Q: The target is a cyclic nucleotide-binding domain-containing protein: MFKEYKTNDLITIKLSNGEELLCKFLSTNEGYVEVEKGLVLMQGPQGIALGTFFSTANPEKAIKIASNNITAIAEINPKLKDQYNNVFSKIKTTAKPNIIV

The starting binder is a nanobody: QVQLQESGGGLVQAGGSLRLSCAASGSTFGFLQEGWYRQAPGKQRELVAHSVLQELINYADSVKGRFTISRDNAKNTVYLQMNSLKPEDTAVYYCNANRLNDSYDVDEYWGQGTQVTVSS

The predicted pose of the binder on its target:
């Protein structure tokens, strides 16, 4: 149980496969944690990069992470917090039409 | 280590079209944002268009519907298609990209710029 986190906190999760996920905390439930807007830290020949965690998932919707696949959880690194916010909070998508019905 | 080179600028009549190209030499692995800025004489440099993680595309309101950003991965090149050009689009256009470094700071890359002049 992740009692010290509140909805919309920016967190990082070490997954059981070793990946490090940056995301927004939504809620904890029995057996899973709900998060949204996940980015995964990747290593490559030119250093580190951020990539989409769950490319086939709807990026506007929450995802559920099984609690038994979480190795660790922490607050997001402050420098990464700025970069995370630049991706999601400062830059709005134009993928949906602007027509309100 | 990464160098960006713009091409495709020039003089064009109002209502015309141009396509700018930005070719990258070196690895573009981990580019977080890539796109185009412009600067007219006496004005601040402004965002024209950029893509984030090659998925999320944003345009300045002044160019929305007229300009289109795209990418050719095989050529490692980003394009800006500019249609229905107006004299107020006259500026130096700069290609820009960025990515994280090992200290989680952002490394930014800029091209030298290409002049676009739209005559009335």
């Amino acid at each position: 149980m992740f009692k010290e986190y509140k909805t919309n906190d920016l967190i990082t999760i070490k997954l059981s496969n070793g990946e490090e996920l940056l995301c927004k905390f939504l809620s904890t439930n029995e057996g899973y944690v709900e998060v949204e807007k996940g980015l995964v830290l990747m290593q490559g020949p030119q250093g580190i990069a951020l990539g989409t965690f769950f490319s086939t998932a709807n990026p506007e919707k929450a995802i559920k992470i099984a609690s038994n696949n979480i190795t660790a959880i922490a607050e997001i690194n402050p420098k990464l917090k700025d970069q995370y916010n630049n991706v999601f909070s400062k830059i709005k998508t134009t993928a949906k039409p602007n027509i309100i019905v | 280590q990464v160098q960006l080179q713009e091409s495709g600028g020039g003089l064009v009549q109002a209502g015309g079209s141009l396509r700018l190209s930005c070719a990258a030499s070196g690895s573009t692995f981990g580019f977080l944002q890539e796109g185009w800025y412009r600067q007219a004489p006496g004005k601040q440099r402004e965002l024209v268009a950029h893509s984030v993680l090659q998925e999320l595309i944003n345009y300045a309101d002044s160019v929305k519907g007229r300009f289109t950003i795209s990418r050719d991965n095989a050529k490692n090149t980003v394009y800006l298609q500019m249609n229905s050009l107006k004299p107020e689009d006259t500026a130096v256009y700069y290609c820009n990209a960025n990515r994280l470094n090992d200290s989680y700071d952002v490394d930014e890359y800029w091209g030298q710029g290409t002049q676009v002049t739209v005559s009335s």

Numbering each chain sequentially, how does the binder sit?

A: Every structure and binding effect described here is a computational prediction, not a measurement. In the binder's CDR1, S27 and F29 lie against the target loop around Q46. Binder L32, V52 and N58 meet target V87 or I91. In CDR3, L100 rests on target I48, L50 and Q83, Y104 sits between target I48 and the start of a helix, and D105 forms a salt bridge with target K79.

Q: Binder L53 only grazes target L39, L50, T52 and V87. Is L53G likely to make the binder stickier?

A: No, it is predicted to be less sticky, and L53 stays. The mutant has no reliable pose, but glycine may leave a gap beside this mostly hydrophobic patch or loosen CDR2.

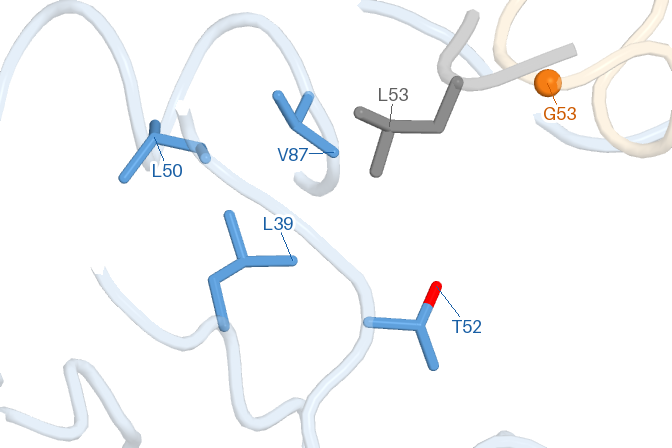
L53G overlaid on the earlier pose, with the old residue gray, the new one orange, and target L39, L50, T52 and V87 blue. Throughout, dashed lines are the polar contacts of just the one model drawn; the text goes by what most predictions agree on, which may be fewer bonds.

Q: Binder L32 rests on target V87. Does L32R weaken the interaction?

A: Yes, the predicted interaction weakens, so L32 stays. Again the binder cannot be placed with confidence. A charged side chain probably suits the nonpolar valine poorly.

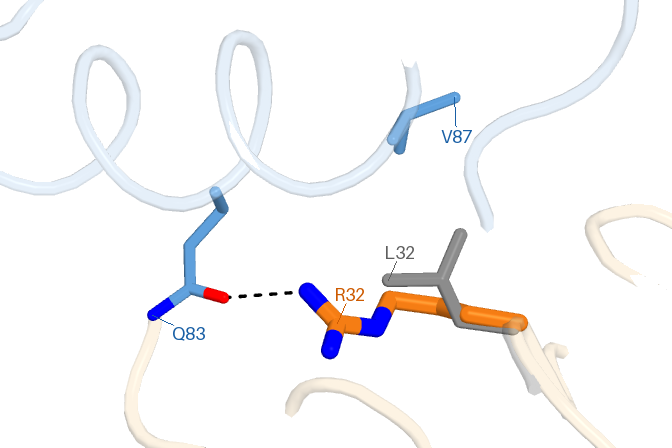
L32R beside target Q83 and V87.

Q: Binder Q33 just brushes target N86, and L53 has its light contacts around target V87. With Q33F/L53I, does the binder become less sticky?

A: No, it is predicted to be stickier and becomes the best design so far. The pose shifts: binder F33 lies against target N86 and V87, and binder I53 also meets that valine. Binder F29 gains target G47 and I48, while binder L32 gains target Q83. Better hydrophobic cover of the helix may explain the gain, though this mutant cannot separate the two mutations.

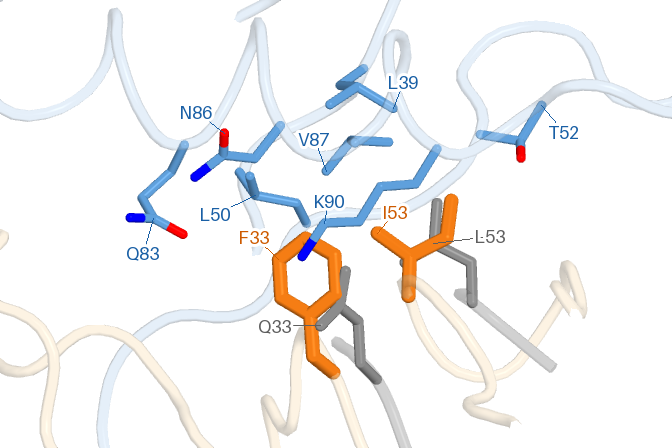
Q33F/L53I with target L50, Q83, N86, V87 and K90.

Q: Binder L56 makes no lasting target contact. Is L56F going to bind worse?

A: No, predicted binding is better, and F56 is carried forward. Its ring reaches target T52 and I91. Binder V52 gains target K90, binder I53 gains target G51, and binder E55 hydrogen-bonds to the backbone of target T52. The larger side chain seems to bridge a gap and settle CDR2.

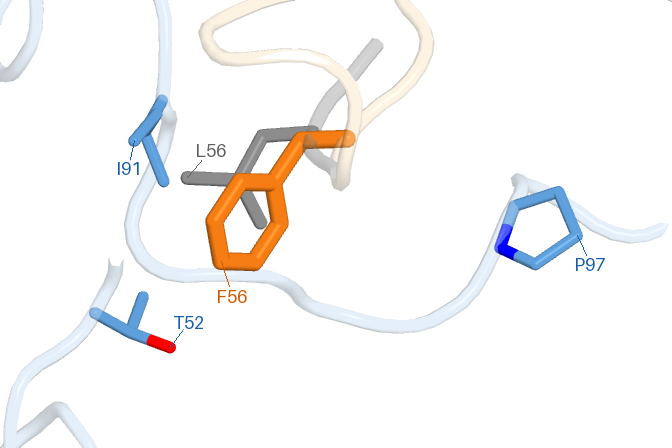
L56F with target T52, I91 and P97.

Q: Binder D102 skims target Q43, G47 and I48. Is D102N enhancing, neutral or detrimental for affinity?

A: It is predicted to be roughly neutral, so D102 stays. The asparagine still only skims that loop. Binder L100 gains a backbone hydrogen bond with target I48 while binder S27 loses target Q46, changes that may cancel.

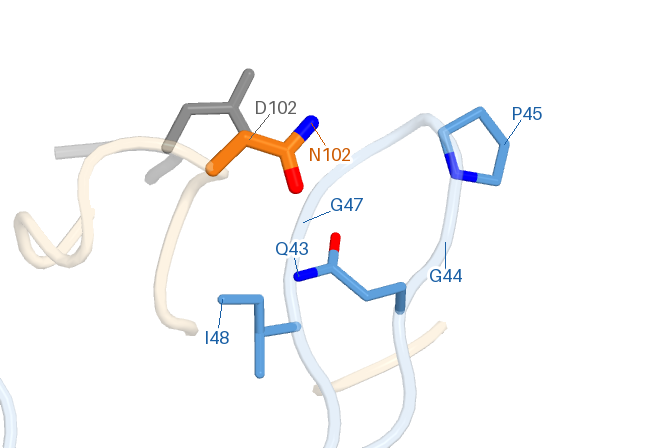
D102N with target Q43, G44, P45, G47 and I48.

Q: Binder F29 covers target G44 and Q46 through A49. Is F29R favourable or unfavourable for binding?

A: Neither; it looks neutral in the prediction, and F29 stays. Arginine keeps only target Q46. At target K79, binder D105 gains packing and binder S103 loses a backbone hydrogen bond. The ring's broad contact appears dispensable here.

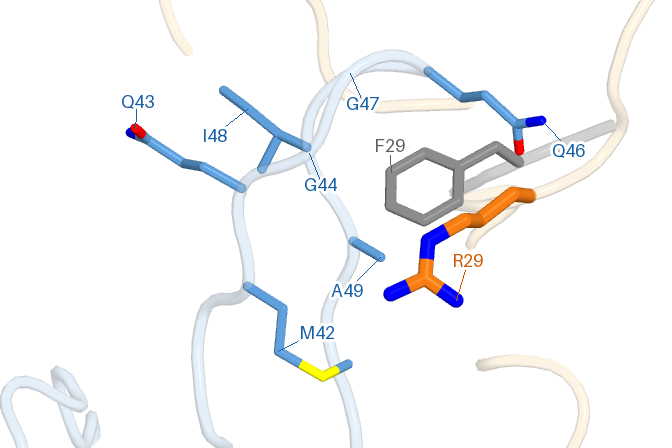
F29R along target M42 to G44 and Q46 to A49.

Q: Binder E55 lies against target T52 and hydrogen-bonds to it, backbone included. Is E55L likely to make the binder stickier?

A: No, it is expected to be less sticky and is dropped. Leucine meets target I99 instead, and binder S103 loses its bond to target K79. The nonpolar contact probably fails to replace glutamate's hydrogen bonds.

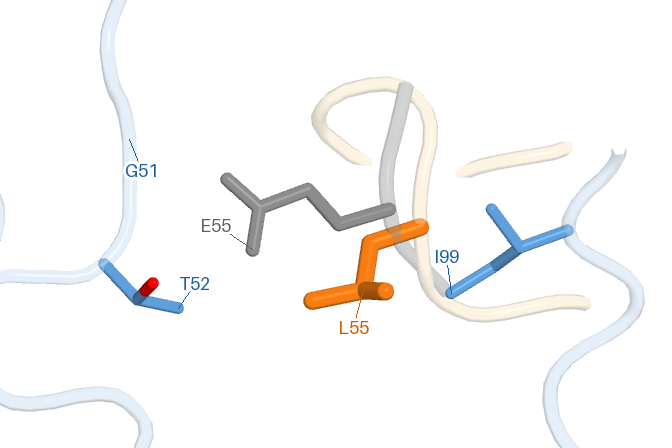
E55L with target G51, T52 and I99.

Q: Binder F56 contacts target T52 and I91, while binder D102 skims the loop around target G47. Does F56W/D102Q weaken the interaction?

A: No, the computed interaction is essentially unaffected, and neither mutation is kept. Tryptophan meets target V87 and I91, and glutamine touches target G47 and hydrogen-bonds to the backbone of target G44. Contacts also appear at target P97 and I100. Losses may offset these, including binder E55's bond to the backbone of target T52.

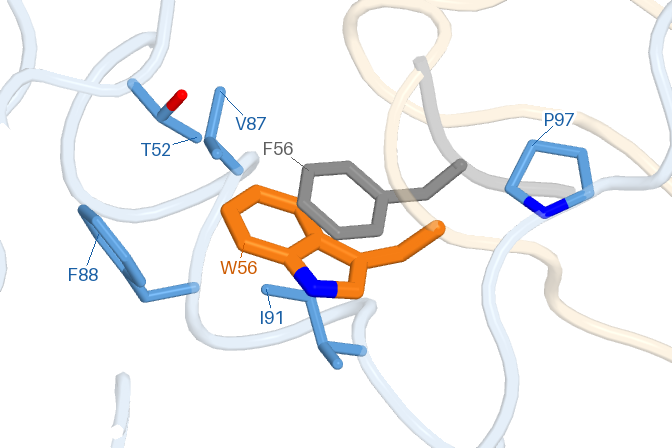
F56W with target T52, V87, F88, I91 and P97.

Q: Binder F56 therefore still spans target T52 and I91. With F56H, does the binder become less sticky?

A: No, it is predicted to be about equally sticky, and F56 stays. Histidine keeps target I91, although binder E55 loses its packing and backbone bond with target T52. All three rings reach target I91, which may be what matters.

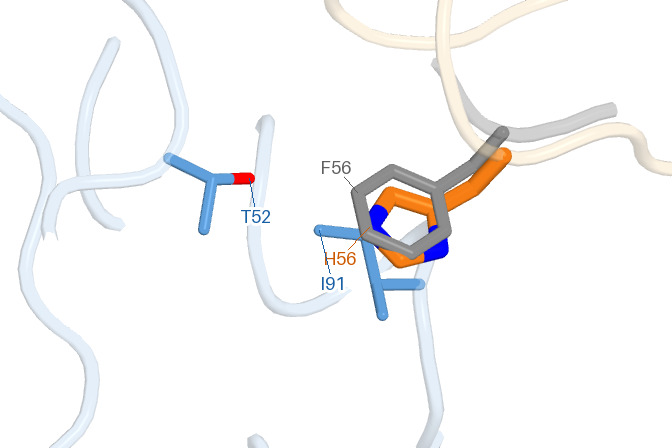
F56H with target T52 and I91.

Q: Binder I53 contacts target L50, G51 and V87, and binder Y104 contacts target I48, N77, K79 and L80. Is I53L/Y104G going to bind worse?

A: Yes, predicted binding is far worse, with no dependable pose, and both are discarded. Losing the tyrosine ring is plausibly the larger harm, but the pair does not isolate it.

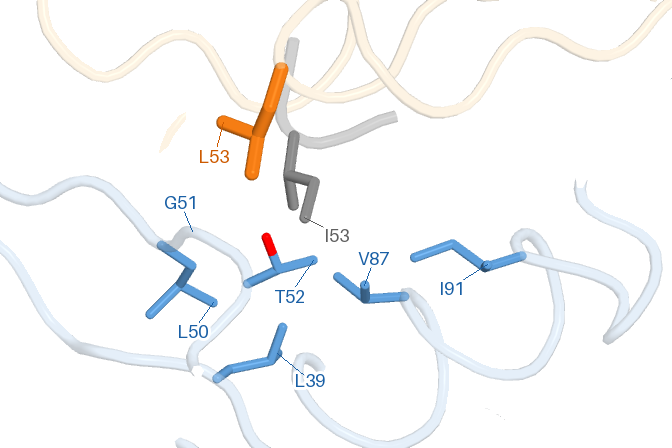
I53L overlaid on the earlier pose, with target L39, L50, G51, T52, V87 and I91.

Q: Binder F31 has no consistent target contact. How would you classify the effect of F31I on affinity?

A: Enhancing, by prediction, so it joins the best design so far. Isoleucine makes no consistent contact either, so the effect is presumably indirect. Binder S27 hydrogen-bonds to target Q46, binder R99 bonds to that residue's backbone, and binder F29 gains target M42. Binder E55 loses its packing on target T52, and binder S103 its bond to target K79.

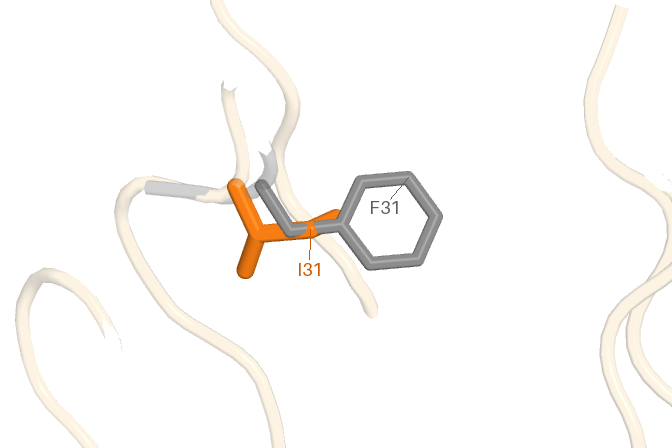
F31I, with no target residue near enough to draw.

Q: Binder F33 now lies on target N86, V87 and K90. Is the reversion F33Q favourable or unfavourable?

A: Unfavourable for predicted binding, so F33 stays. Glutamine only brushes target K90, and binder F29 loses target M42. This isolates position 33 and suggests that the ring's cover of the helix contributes in its own right.

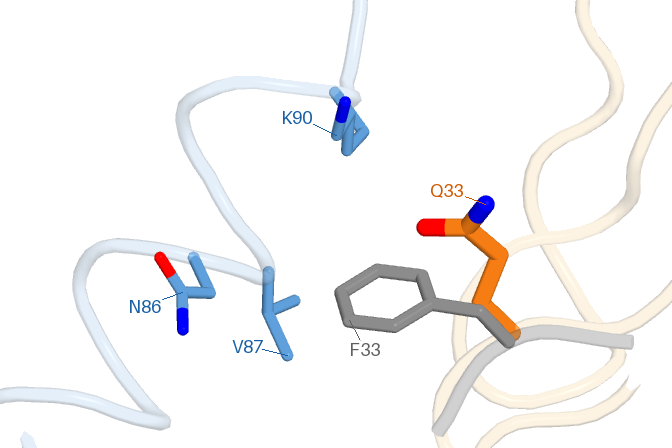
F33Q with target N86, V87 and K90.

Q: Binder E55 now only grazes target G51 and T52, as binder D102 does target G47 and I48. Is E55G/D102E likely to make the binder stickier?

A: No, it is predicted to be less sticky, and neither is kept. Binder E102 keeps the same light contacts, while binder G55 brushes target N98. The pose shifts, and binder R99 loses its bond to target Q46. Glycine may loosen CDR2, but either mutation could be responsible.

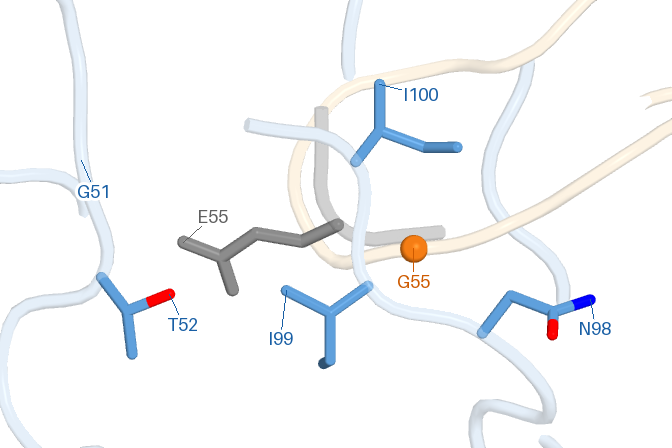
E55G with target G51, T52, N98, I99 and I100.

Q: Binder Y104 nestles among target I48, N77, K79 and L80, its backbone hydrogen-bonding to target Q83. Does Y104W weaken the interaction?

A: Yes, the modelled interaction weakens, and Y104 stays. Tryptophan keeps most contacts but trades target N77 for L41. The bulkier ring, lacking a hydroxyl, may fit this partly polar site less well.

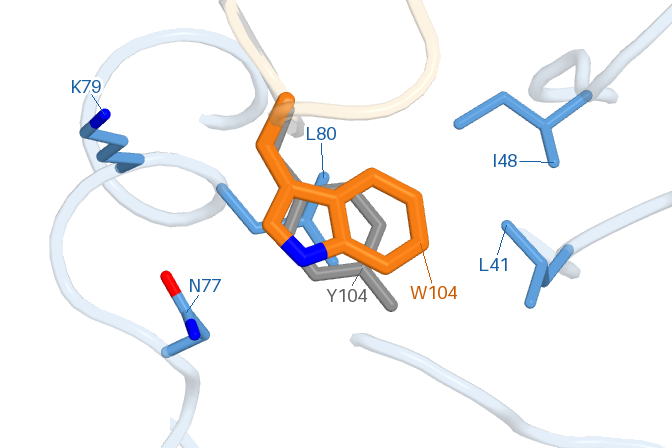
Y104W with target L41, I48, N77, K79 and L80.

Q: Binder S27 touches and hydrogen-bonds to target Q46, and binder Y104 links target I48 to the helix. With S27Y/Y104S, does the binder become less sticky?

A: Yes, far less sticky in the prediction, and both are dropped. Binder Y27 finds no stable partner, S104 keeps only target K79 and L80, and binder F29 and L100 also lose contacts. Both mutations may contribute.

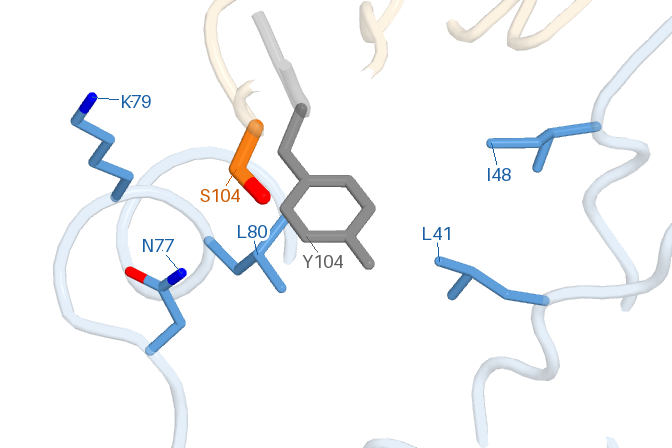
Y104S with target L41, I48, N77, K79 and L80.

Q: Y104V alone replaces that ring between target I48 and the helix. Is this mutant going to bind worse?

A: Yes, it is predicted to bind far worse and is not kept. Valine retains target K79 and L80 but loses I48, N77 and the bond to Q83. The binder's CDR1 also loses contacts with target Q46. Hydrophobicity without reach seems insufficient.

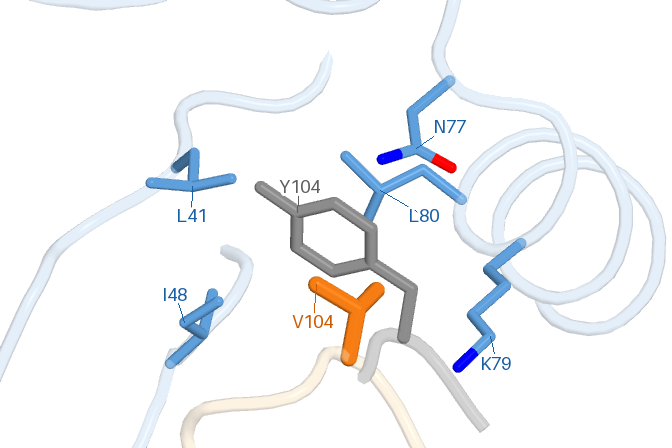
Y104V with target L41, I48, N77, K79 and L80.

Q: Y104R puts a long, charged side chain in the same site. Is it enhancing, neutral or detrimental?

A: Strongly detrimental to predicted affinity, so Y104 stays. Arginine also keeps only target K79 and L80. The pose shifts, bringing binder F33 and Y37 onto target K92 and taking binder S27 off target Q46. Length apparently cannot replace a ring, and a positive charge beside target K79 may add to the cost.

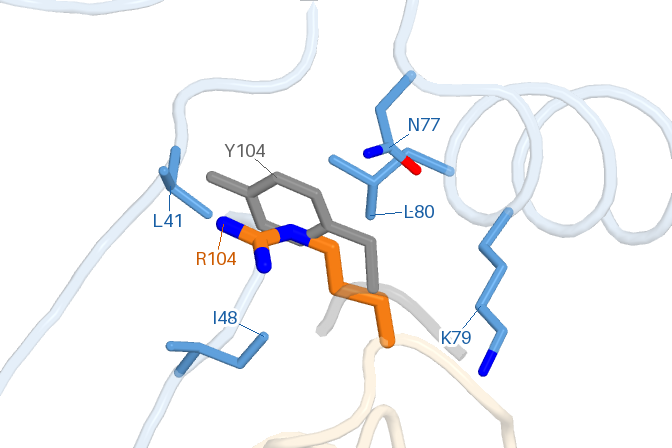
Y104R with target L41, I48, N77, K79 and L80.

Q: Which design is best overall?

A: The one carrying F31I/Q33F/L53I/L56F: QVQLQESGGGLVQAGGSLRLSCAASGSTFGILFEGWYRQAPGKQRELVAHSVIQEFINYADSVKGRFTISRDNAKNTVYLQMNSLKPEDTAVYYCNANRLNDSYDVDEYWGQGTQVTVSS

It is predicted to bind far better than the start, with moderate confidence in the modelled interface.

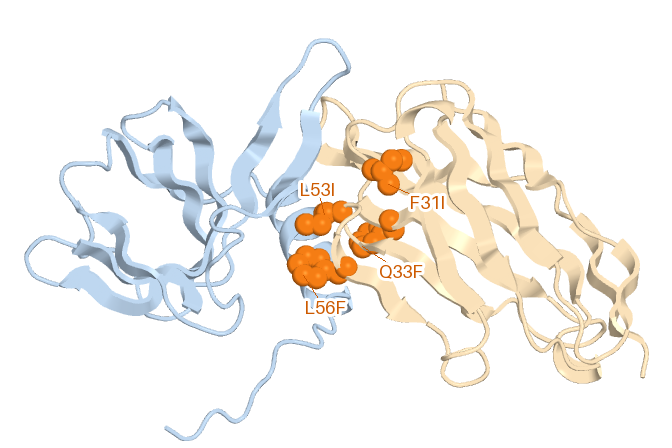
The final complex, with the target pale blue, the binder pale orange and the mutated side chains as orange spheres.

Q: What does this target want from a binder?

A: The predictions favour hydrophobic cover of target I48 to G51 and of the stretch from target K79 to I91. On the binder, that means tyrosine at 104, phenylalanine at 33 and a ring at 56, where phenylalanine and histidine fare alike. Binder I53 and L100 add nonpolar packing, though neither residue's contribution is isolated. Isoleucine is preferred to phenylalanine at 31, apparently indirectly.

Around this core, the favoured design keeps E55, hydrogen bonds from binder S27 and R99 to target Q46, and the salt bridge from binder D105 to target K79. Binder positions 29 and 102 tolerate some change. The predictions argue against arginine at 32, glutamine at 33, glycine at 53, leucine at 55 and, most strongly, a small or positively charged side chain at 104.